Interviewer: The site we are discussing mixes oily patches with acidic side chains and exposed backbone, so a binder has to fill the greasy ground without leaving charges or hydrogen-bonding groups unsatisfied. It belongs to a bacterial glutaredoxin family protein, and the binder is a nanobody.
Target sequence: MTSILKPKVYMKSTCPFCFKFLLFLSEAGLLEQFEIISADGNDDAEMDKYREFLQEETGQAASFPTVEIAPGEYLADSDVLIDYFAAKHEIDKTSLQTLAYYLQGPFKAQISLFKENRALKEQLGS
Starting nanobody: QVQLVESGGGLVQPGRSLRLSCAASGYTYSIKYAAWYRQAPGKQRELVASIFGSETPIYADSVKGRFTISRDNGKNTVYLQMNSLKPEDTAVYYCNVNGLKYWGQGTQVTVSS

Predicted starting complex, target first:
């Protein structure tokens, strides 16, 4: 018998992939079913603590968001998480208009700007 | 280092079957979630099938009734049985376990007459 415990979501506050998953949970009406553990992405010491914890628990470099779905059982990757919870709760992802707006616009733009910034910094540091 | 290795792909005629395998080596944690994704040229990677714990497996509508996901935790291996293959199933197939960021090279499935 599986214990009924809230899954824990480990988030990084500055991460657009974390907001993608948070927005999915909120728009799908699932948010209250989760315990949200949000690390301050601007606090290196706090981030190092959570990175070390998640690396030990999952066997890979820390990824955000990551959900502890059952005690000691972790699932990572925002797209995998959305697919899993959408199917589990019979959510029609095409009905989530706010999430679609975010993904098609602000999310895509933010990722593009992040990649450009990283590439420019590498040129300057090389 | 954790490695995922997909195998079992190939060129087959429509209506035939293939069985894909995914071996997870160097990974000692329990596999509770396993999934098969596919990506055709010029398209986004899409979920084909997934299984978590003892829950009923999940399938994309386009493969329901034709594909079956299974796993053997004793061998750290995930399978995808693909029956009644169609040209639309042509893609590179990737497995994922536990949402890990490790992805294999994939295995090509080509369904063509």
């Amino acid at each position: 018998m599986t214990s009924i415990l809230k899954p824990k979501v480990y988030m990084k506050s500055t991460c657009p992939f974390c907001f993608k998953f948070l927005l999915f949970l909120s728009e799908a009406g699932l948010l209250e079913q989760f315990e949200i553990i949000s690390a301050d992405g601007n606090d290196d010491a706090e981030m190092d603590k959570y990175r070390e914890f998640l690396q030990e628990e999952t066997g890979q470099a820390a990824s955000f968001p990551t959900v502890e779905i059952a005690p000691g059982e972790y699932l990572a990757d925002s797209d995998v998480l959305i697919d899993y919870f959408a199917a589990k709760h019979e959510i029609d992802k095409t009905s989530l208009q706010t999430l679609a707006y975010y993904l098609q616009g602000p999310f895509k733009a933010q990722i593009s700007l992040f990649k450009e910034n990283r590439a420019l910094k590498e040129q300057l540091g090389s | 280092q954790v490695q995922l290795v997909e195998s079992g792909g190939g060129l087959v005629q429509p209506g035939r079957s293939l069985r894909l395998s995914c071996a997870a080596s160097g990974y000692t944690y329990s596999i509770k979630y396993a999934a098969w994704y596919r990506q055709a040229p010029g398209k986004q990677r899409e979920l084909v099938a997934s299984i978590f714990g003892s829950e009923t497996p999940i399938y994309a509508d386009s493969v329901k009734g034709r594909f079956t996901i299974s796993r053997d935790n004793g061998k750290n291996t995930v399978y995808l049985q693909m029956n009644s293959l169609k040209p639309e199933d042509t893609a590179v197939y990737y497995c994922n376990v536990n949402g890990l960021k490790y992805w294999g090279q994939g295995t090509q499935v080509t369904v063509s007459s």
How does the starting design meet that problem?

Designer: A structure prediction model generated all the structures and binding outcomes here; none was measured, and whether any design really binds is unknown. Numbering simply runs along each chain. On the target, I69, L75, V80 and Y84 offer nonpolar or aromatic surface, E73, D77 and D83 bring negative charge, and a loop around G59 and Q60 exposes polar groups. In the starting model, the binder's CDR1 residue Y33 packs on L75, V80 and Y84, while F52 in CDR2 covers I69 and Y84. E55, also in CDR2, pairs with target K88. The CDR3 backbone bonds to A76 and Q60. This design is the first reference.

Interviewer: Take two CDR1 edits together: Y to T at position 29 and K to H at position 32. What happens?

Designer: The predicted binding is about unchanged, so the reference stays. Y29 had packed on target E57, T58 and G59 and bonded to the backbone of E56; T29 only grazes T58. H32 keeps K32's packing on E73 and adds Y74, including a hydrogen bond to its backbone. K101 loses its backbone bond to Q60. Gains and losses may roughly offset each other.

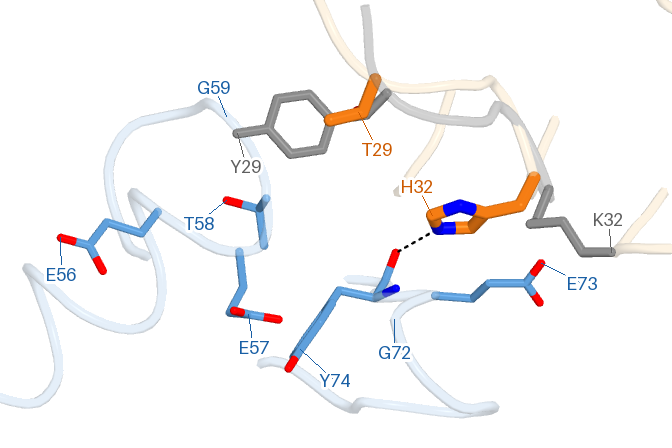
Y to T at position 29 and K to H at position 32, with the old side chains gray, the new ones orange and target residues including E57, T58, E73 and Y74 blue. The close-ups each come from a single predicted structure, whose polar contacts are dashed; some don't hold up in repeat predictions, and the text doesn't count them.

Interviewer: Now Y to W at position 29, S to R at position 30, both in CDR1, and E to Y at position 55 in CDR2?

Designer: This variant is predicted to bind far worse, and the reference stands. The model settles on no reliable placement, so there are no new contacts to read. What is at stake is clearer: Y29's contacts around T58, and E55's hydrogen bond to Y84 and salt bridge with K88. S30 had no steady contact. Replacing E55 with an uncharged residue removes the partner for K88, a plausible part of the loss, but the three edits can't be separated.

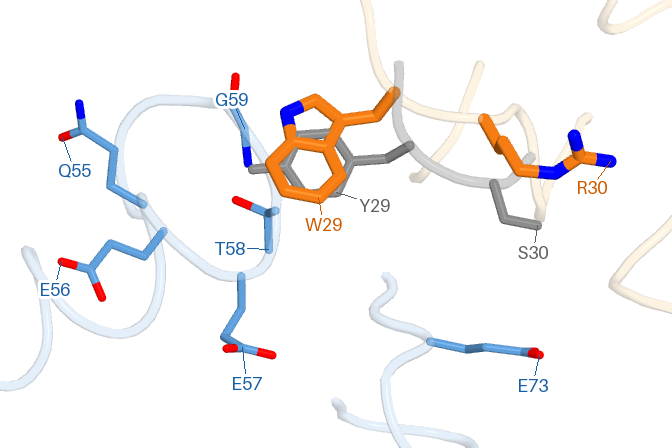
Y to W at position 29 and S to R at position 30, near target residues E56, E57, T58 and E73.

Interviewer: What about K to H at position 32 in CDR1 with L to N at position 100 in CDR3?

Designer: The modelled interaction gets much stronger, and this variant becomes the reference. H32 again packs on E73 and Y74 and bonds to the Y74 backbone, where K32 reached only E73. N100 touches Q60 more lightly than L100 did. Elsewhere, Y27 now packs on G59 and the backbone of N98 bonds to Q60, while K101's backbone bond to Q60 goes. A polar side chain may suit the surroundings of Q60 better than leucine, though the pair shares the credit.

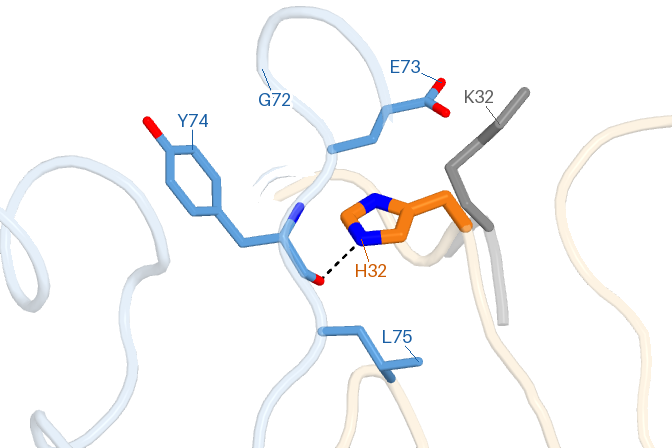
K to H at position 32, beside target residues E73, Y74 and L75.

Interviewer: On that new reference, try Y to F at position 33 in CDR1 and G to P at position 99 in CDR3.

Designer: It is predicted to bind far worse, so nothing carries forward. No trustworthy pose emerges. Y33 had packed on L75, V80 and Y84, and G99 sat lightly against Q60, L75, A76, D77 and V80. Phenylalanine loses only a hydroxyl, and the contacts seen for Y33 were packing, so they don't explain a large drop there. Added bulk at G99 is a possible cause, not an isolated one.

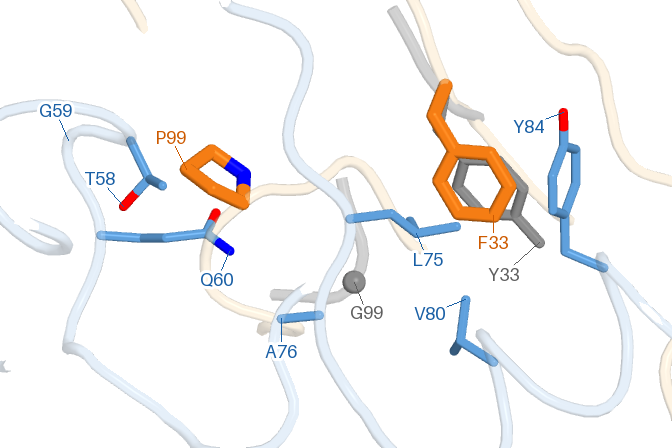
G to P at position 99 and Y to F at position 33, laid onto the earlier design's pose near target residues L75, A76, V80 and Y84.

Interviewer: And F to I at position 52 in CDR2, paired with G to Y at position 99?

Designer: Again the modelled interaction becomes far weaker, and the reference is unchanged. F52 had covered I69, E73 and Y84; isoleucine is nonpolar too but not aromatic. G99 had slipped in close to the target with no side chain at all, and tyrosine needs room there. Either change could hurt, and without a dependable pose the model can't say which does.

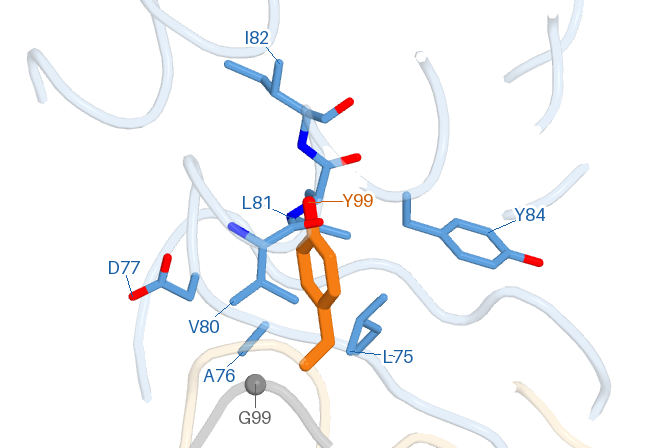
G to Y at position 99, laid onto the earlier design's pose near target residues L75, A76, D77 and V80.

Interviewer: Arginine could answer the acid at E73. What of H to R at position 32, with N to L at position 100?

Designer: Predicted binding drops sharply, and the reference holds. R32 does form a salt bridge with E73, but loses Y74, both the packing and the backbone hydrogen bond. L100 packs on Q60 more fully than N100 did, yet the N98 backbone bond to Q60 disappears, as do Y27's packing on G59 and Y37's on V80. It seems the new charge pairing doesn't repay those losses.

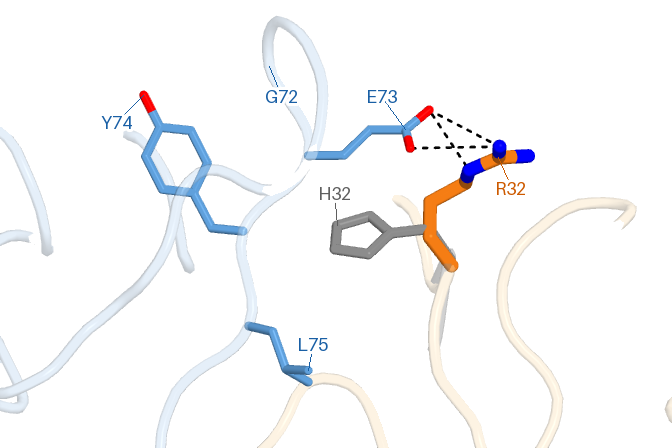
H to R at position 32, beside target residues E73, Y74 and L75.

Interviewer: Next, three edits: F to Y at position 52 and I to V at position 58, both in CDR2, and K to P at position 101 in CDR3.

Designer: This one is predicted to bind better and becomes the reference. Y52 keeps F52's packing on I69, E73 and Y84 and adds a hydrogen bond to E73. V58 still packs on A87, and P101 now rests on S63, where K101 had no steady contact. Y27 trades its contacts with T58 and G59 for a hydrogen bond to Q60. The tyrosine hydroxyl offers E73 a polar partner, which may help, but the three edits arrive together.

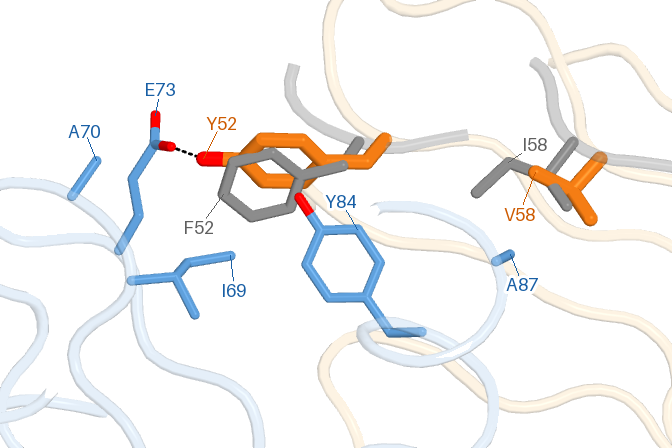
F to Y at position 52 and I to V at position 58, near target residues I69, E73, Y84 and A87.

Interviewer: Then H to T at position 32, Y to L at position 33 and G to D at position 99?

Designer: The variant is predicted to bind far worse, leaving the reference as it is. H32's contacts with E73 and Y74, Y33's packing on L75, V80 and Y84, and G99's close fit are all put at risk, and no firm pose replaces them. Aspartate at 99 would also bring negative charge near target D77, a likely penalty, though not a separable one.

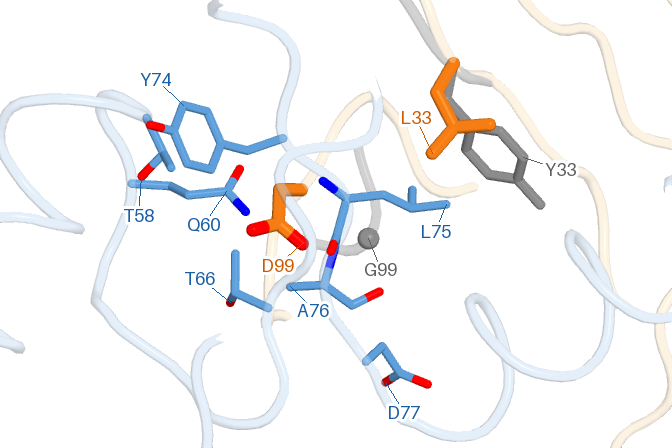
Y to L at position 33 and G to D at position 99, laid onto the earlier design's pose near target residues Q60, L75, A76 and D77.

Interviewer: How about Y to T at position 52 with G to L at position 99?

Designer: Much weaker, by the model's estimate, so the reference remains. Y52 had packed on I69, E73 and Y84 and bonded to E73. Threonine keeps a hydroxyl but is far smaller and has no ring, so it probably can't cover the same surface. Leucine at 99 again puts a side chain where there was none. The new placement is too uncertain to apportion blame.

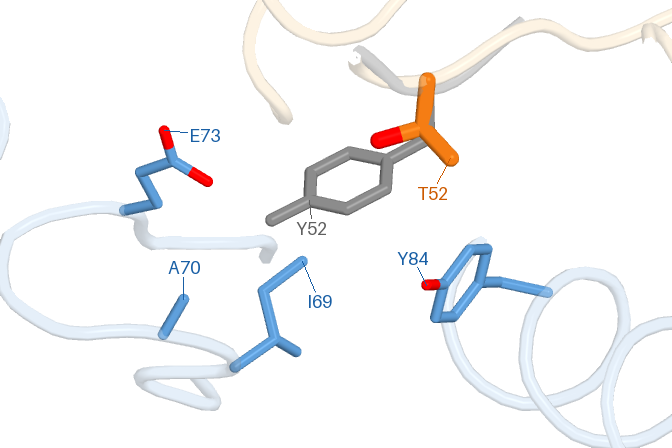
Y to T at position 52, laid onto the earlier design's pose near target residues I69, A70, E73 and Y84.

Interviewer: Suppose both sites stay aromatic: Y to W at position 29 and Y to W at position 52.

Designer: The modelled interaction still gets far weaker, and the reference is kept. Y29 had been bonding to the E56 backbone and packing on E57, T58 and G59, with Y52 on I69, E73 and Y84. Tryptophan is aromatic but larger, so size may be the trouble at one or both sites. The model offers no reliable pose to decide.

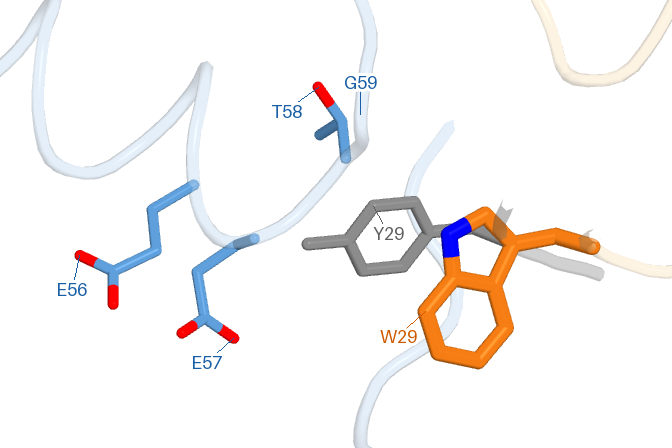
Y to W at position 29, laid onto the earlier design's pose near target residues E56, E57, T58 and G59.

Interviewer: Y to N at position 27 and H to N at position 32, both in CDR1?

Designer: A large predicted loss, and the reference stays put. Here the contacts are readable: N27 only brushes G59, without Y27's hydrogen bond to Q60, and N32 has just a light touch on E73, with Y74 gone. Asparagine is polar but small and lacks a ring, so it likely gives up too much contact at both places.

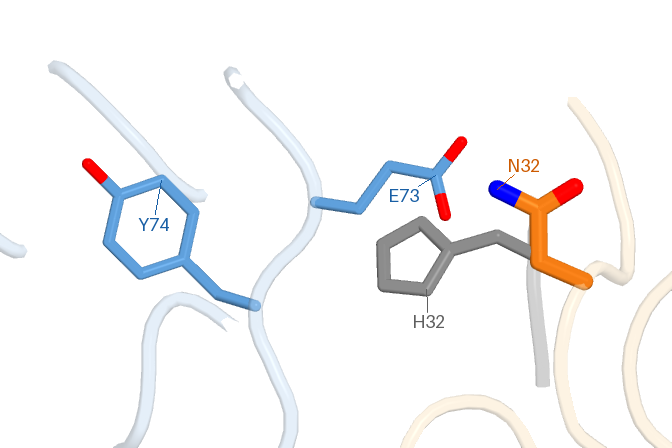
H to N at position 32, beside target residues E73 and Y74.

Interviewer: Y to T at position 29 again, this time with Y to H at position 102 in CDR3?

Designer: Predicted to bind better, this variant is the new reference. T29 packs on T58 and hydrogen-bonds to its backbone, replacing Y29's wider contacts with E56, E57, T58 and G59. H102 touches A61 only lightly, where Y102 had packed. Meanwhile V2, in the framework, and N100 both pack on Q60. The smaller side chain at 29 may let nearby parts settle closer, but H102 could share in that.

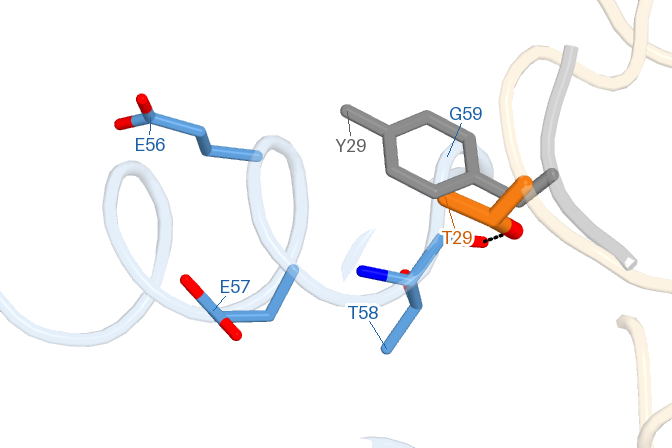
Y to T at position 29, near target residues E56, E57, T58 and G59.

Interviewer: From there, T to S at position 28 and H to Y at position 32 in CDR1, plus V to Y at position 58 in CDR2?

Designer: The variant is predicted to bind worse, though not drastically, and the reference is retained. The edited positions look little changed: S28 makes only light contact, Y32 keeps H32's packing and backbone bond at Y74, and Y58 still packs on A87. The losses lie elsewhere: Y27's bond to Q60, E55's salt bridge with K88 and N98's backbone bond to Q60. Extra bulk at 32 or 58 might shift the binder, but that is a guess.

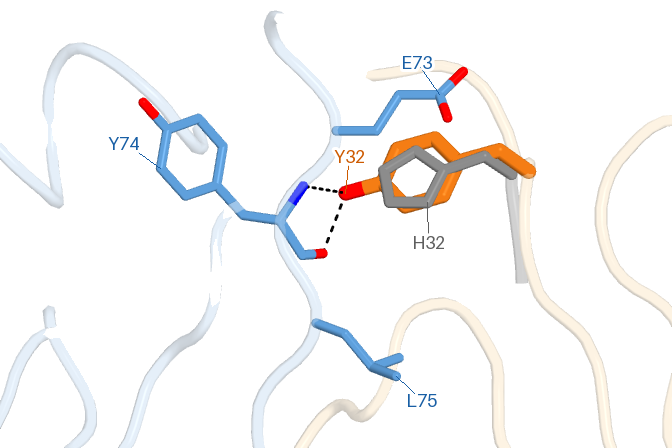
H to Y at position 32, beside target residues E73, Y74 and L75.

Interviewer: T to W at position 29 and G to R at position 99?

Designer: Far weaker in the prediction, so the reference is unaltered. T29's bond to the T58 backbone and G99's close approach to A76 and D77 are what the edits disturb. Arginine's positive charge might have been welcome near D77, yet both replacements are very large, and bulk seems the simpler explanation. No settled pose confirms it.

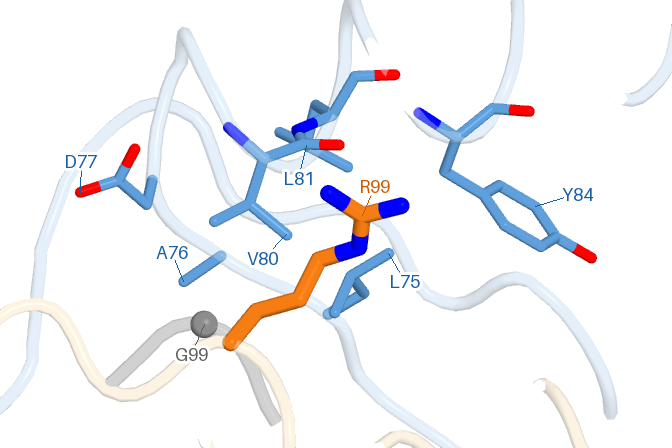
G to R at position 99, laid onto the earlier design's pose near target residues L75, A76, D77 and V80.

Interviewer: Y to K at position 33, with Y to Q at position 52?

Designer: It is predicted to bind far worse; the reference carries on. Y33 packs on L75, V80 and Y84, while Y52 packs on I69 and Y84 and bonds to E73. Both edits remove an aromatic ring from largely nonpolar ground, which probably costs packing. The model gives no clear replacement contacts, and the two effects stay entangled.

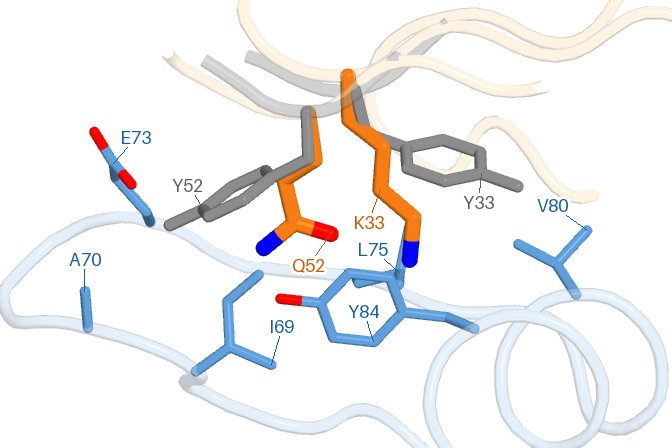
Y to Q at position 52 and Y to K at position 33, laid onto the earlier design's pose near target residues I69, E73, L75 and Y84.

Interviewer: What about more oily choices, H to L at position 32 and Y to F at position 52?

Designer: The modelled interaction weakens greatly, and the reference survives. L32 still packs on E73 but loses Y74 altogether. F52 still packs on I69 and Y84 but drops the hydrogen bond to E73. Neither new side chain can hydrogen-bond, which likely matters beside an acid and exposed backbone. Contacts from T29 to T58, Y33 to Y84 and W103 to V80 vanish as well.

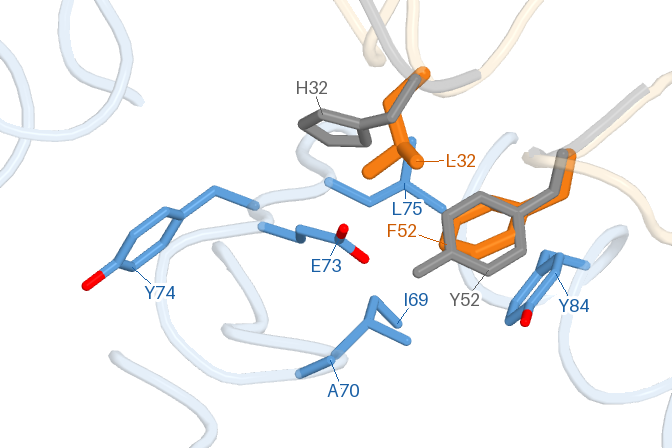
Y to F at position 52 and H to L at position 32, near target residues I69, E73, Y74 and Y84.

Interviewer: Y to T at position 27 in CDR1, N to Y at position 98 and G to R at position 99 in CDR3?

Designer: Predicted binding falls a long way, and the reference is not replaced. Y27 had bonded to Q60, and N98's backbone to both Q60 and A76. Two bulky side chains side by side in CDR3 may disrupt that backbone pairing, but the pose is too uncertain to show it, and the change at 27 may contribute.

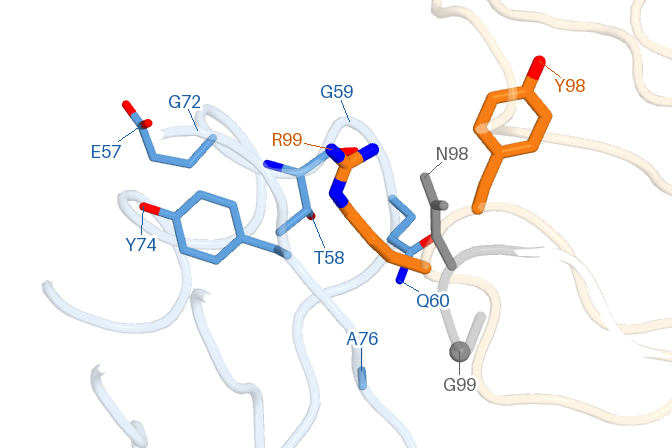
G to R at position 99 and N to Y at position 98, laid onto the earlier design's pose near target residues T58, Q60, Y74 and A76.

Interviewer: Y to N at position 33 with N to R at position 100?

Designer: Much worse, the model predicts, so the reference stays. Y33 had its ring against L75, V80 and Y84, and N100 packed on Q60. A small polar asparagine is a poor match for that nonpolar surface, which may explain part of the drop. Arginine at 100 can't be cleared or blamed, since no firm contacts appear.

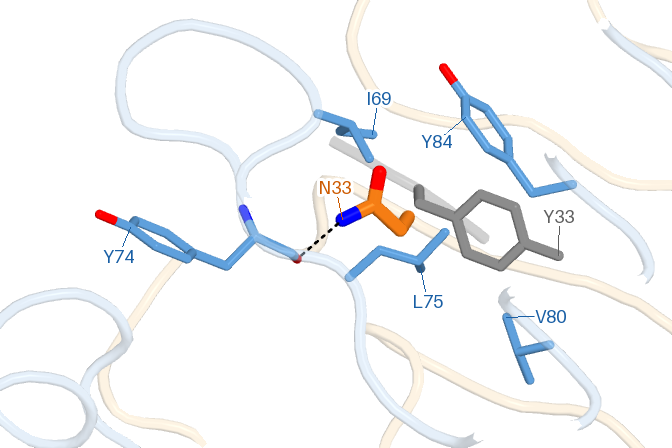
Y to N at position 33, near target residues I69, L75, V80 and Y84.

Interviewer: And three edits in CDR3: N to H at position 98, N to H at position 100 and P to K at position 101?

Designer: This variant is predicted to bind worse, a plain rather than a large loss, and the reference is kept. H98 retains the backbone pairing with A76 but not the backbone bond to Q60. H100 still packs on Q60, while K101 merely skims S63, where P101 had packed. Y27 loses its bond to Q60 and T29 its contacts with T58, though Y52 gains packing on E73. The loosened hold on the Q60 loop probably matters, but no single edit accounts for it.

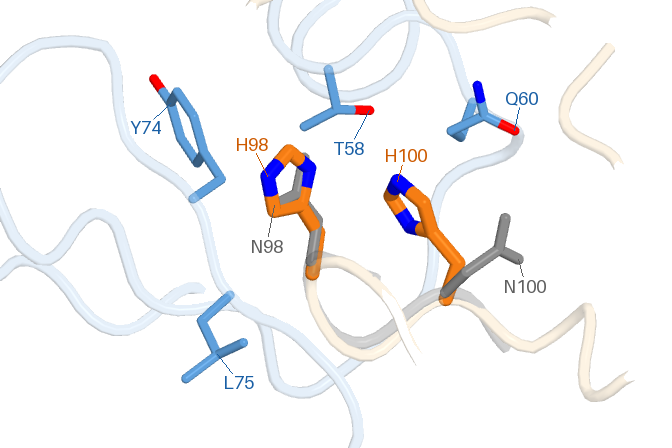
N to H at position 98 and N to H at position 100, near target residues T58, Q60, Y74 and L75.

Interviewer: Which design is best overall, then?

Designer: The one that took T at position 29 and H at position 102. It also carries H32, Y52, V58, N100 and P101, and is predicted to bind far better than the starting nanobody.
Best design: QVQLVESGGGLVQPGRSLRLSCAASGYTTSIHYAAWYRQAPGKQRELVASIYGSETPVYADSVKGRFTISRDNGKNTVYLQMNSLKPEDTAVYYCNVNGNPHWGQGTQVTVSS

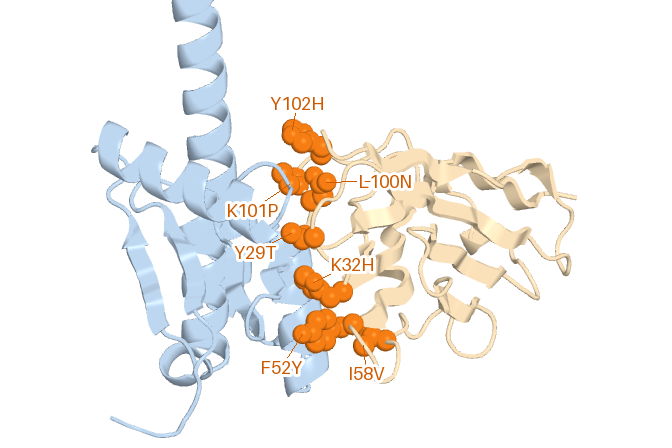
The whole final complex, with the target pale blue, the binder pale orange and the side chains that differ from the start shown as orange spheres.

Interviewer: So what does this target want from a binder?

Designer: The predictions favor aromatic rings at two central positions. Y33 covers L75, V80 and Y84, and every replacement tried there came with a large loss, though always beside another edit. At 52, tyrosine combines packing on I69 and Y84 with a hydrogen bond to E73; phenylalanine served in earlier references, but going back to it coincided with a loss.

At 32 they favor histidine, which reaches both E73 and the Y74 backbone. Charge alone looks insufficient, since arginine paired with E73 and still sat in a much weaker variant. At 29, a small threonine that can bond to the T58 backbone is favored, and tryptophan is best avoided. Y27 is worth keeping for its bond to Q60, and E55 for its pairing with K88.

In CDR3, keep G99: every side chain tried there came with a large predicted loss, and crowding is the likeliest common thread. N98 supports backbone bonds to A76 and Q60. N100 and P101 fit the loop around Q60 and S63, and V58 suits A87, but their separate contributions remain unresolved. Broadly, the predictions favor rings on the oily ground, hydrogen-bonding groups beside E73 and the exposed backbone, and no added bulk where CDR3 comes closest.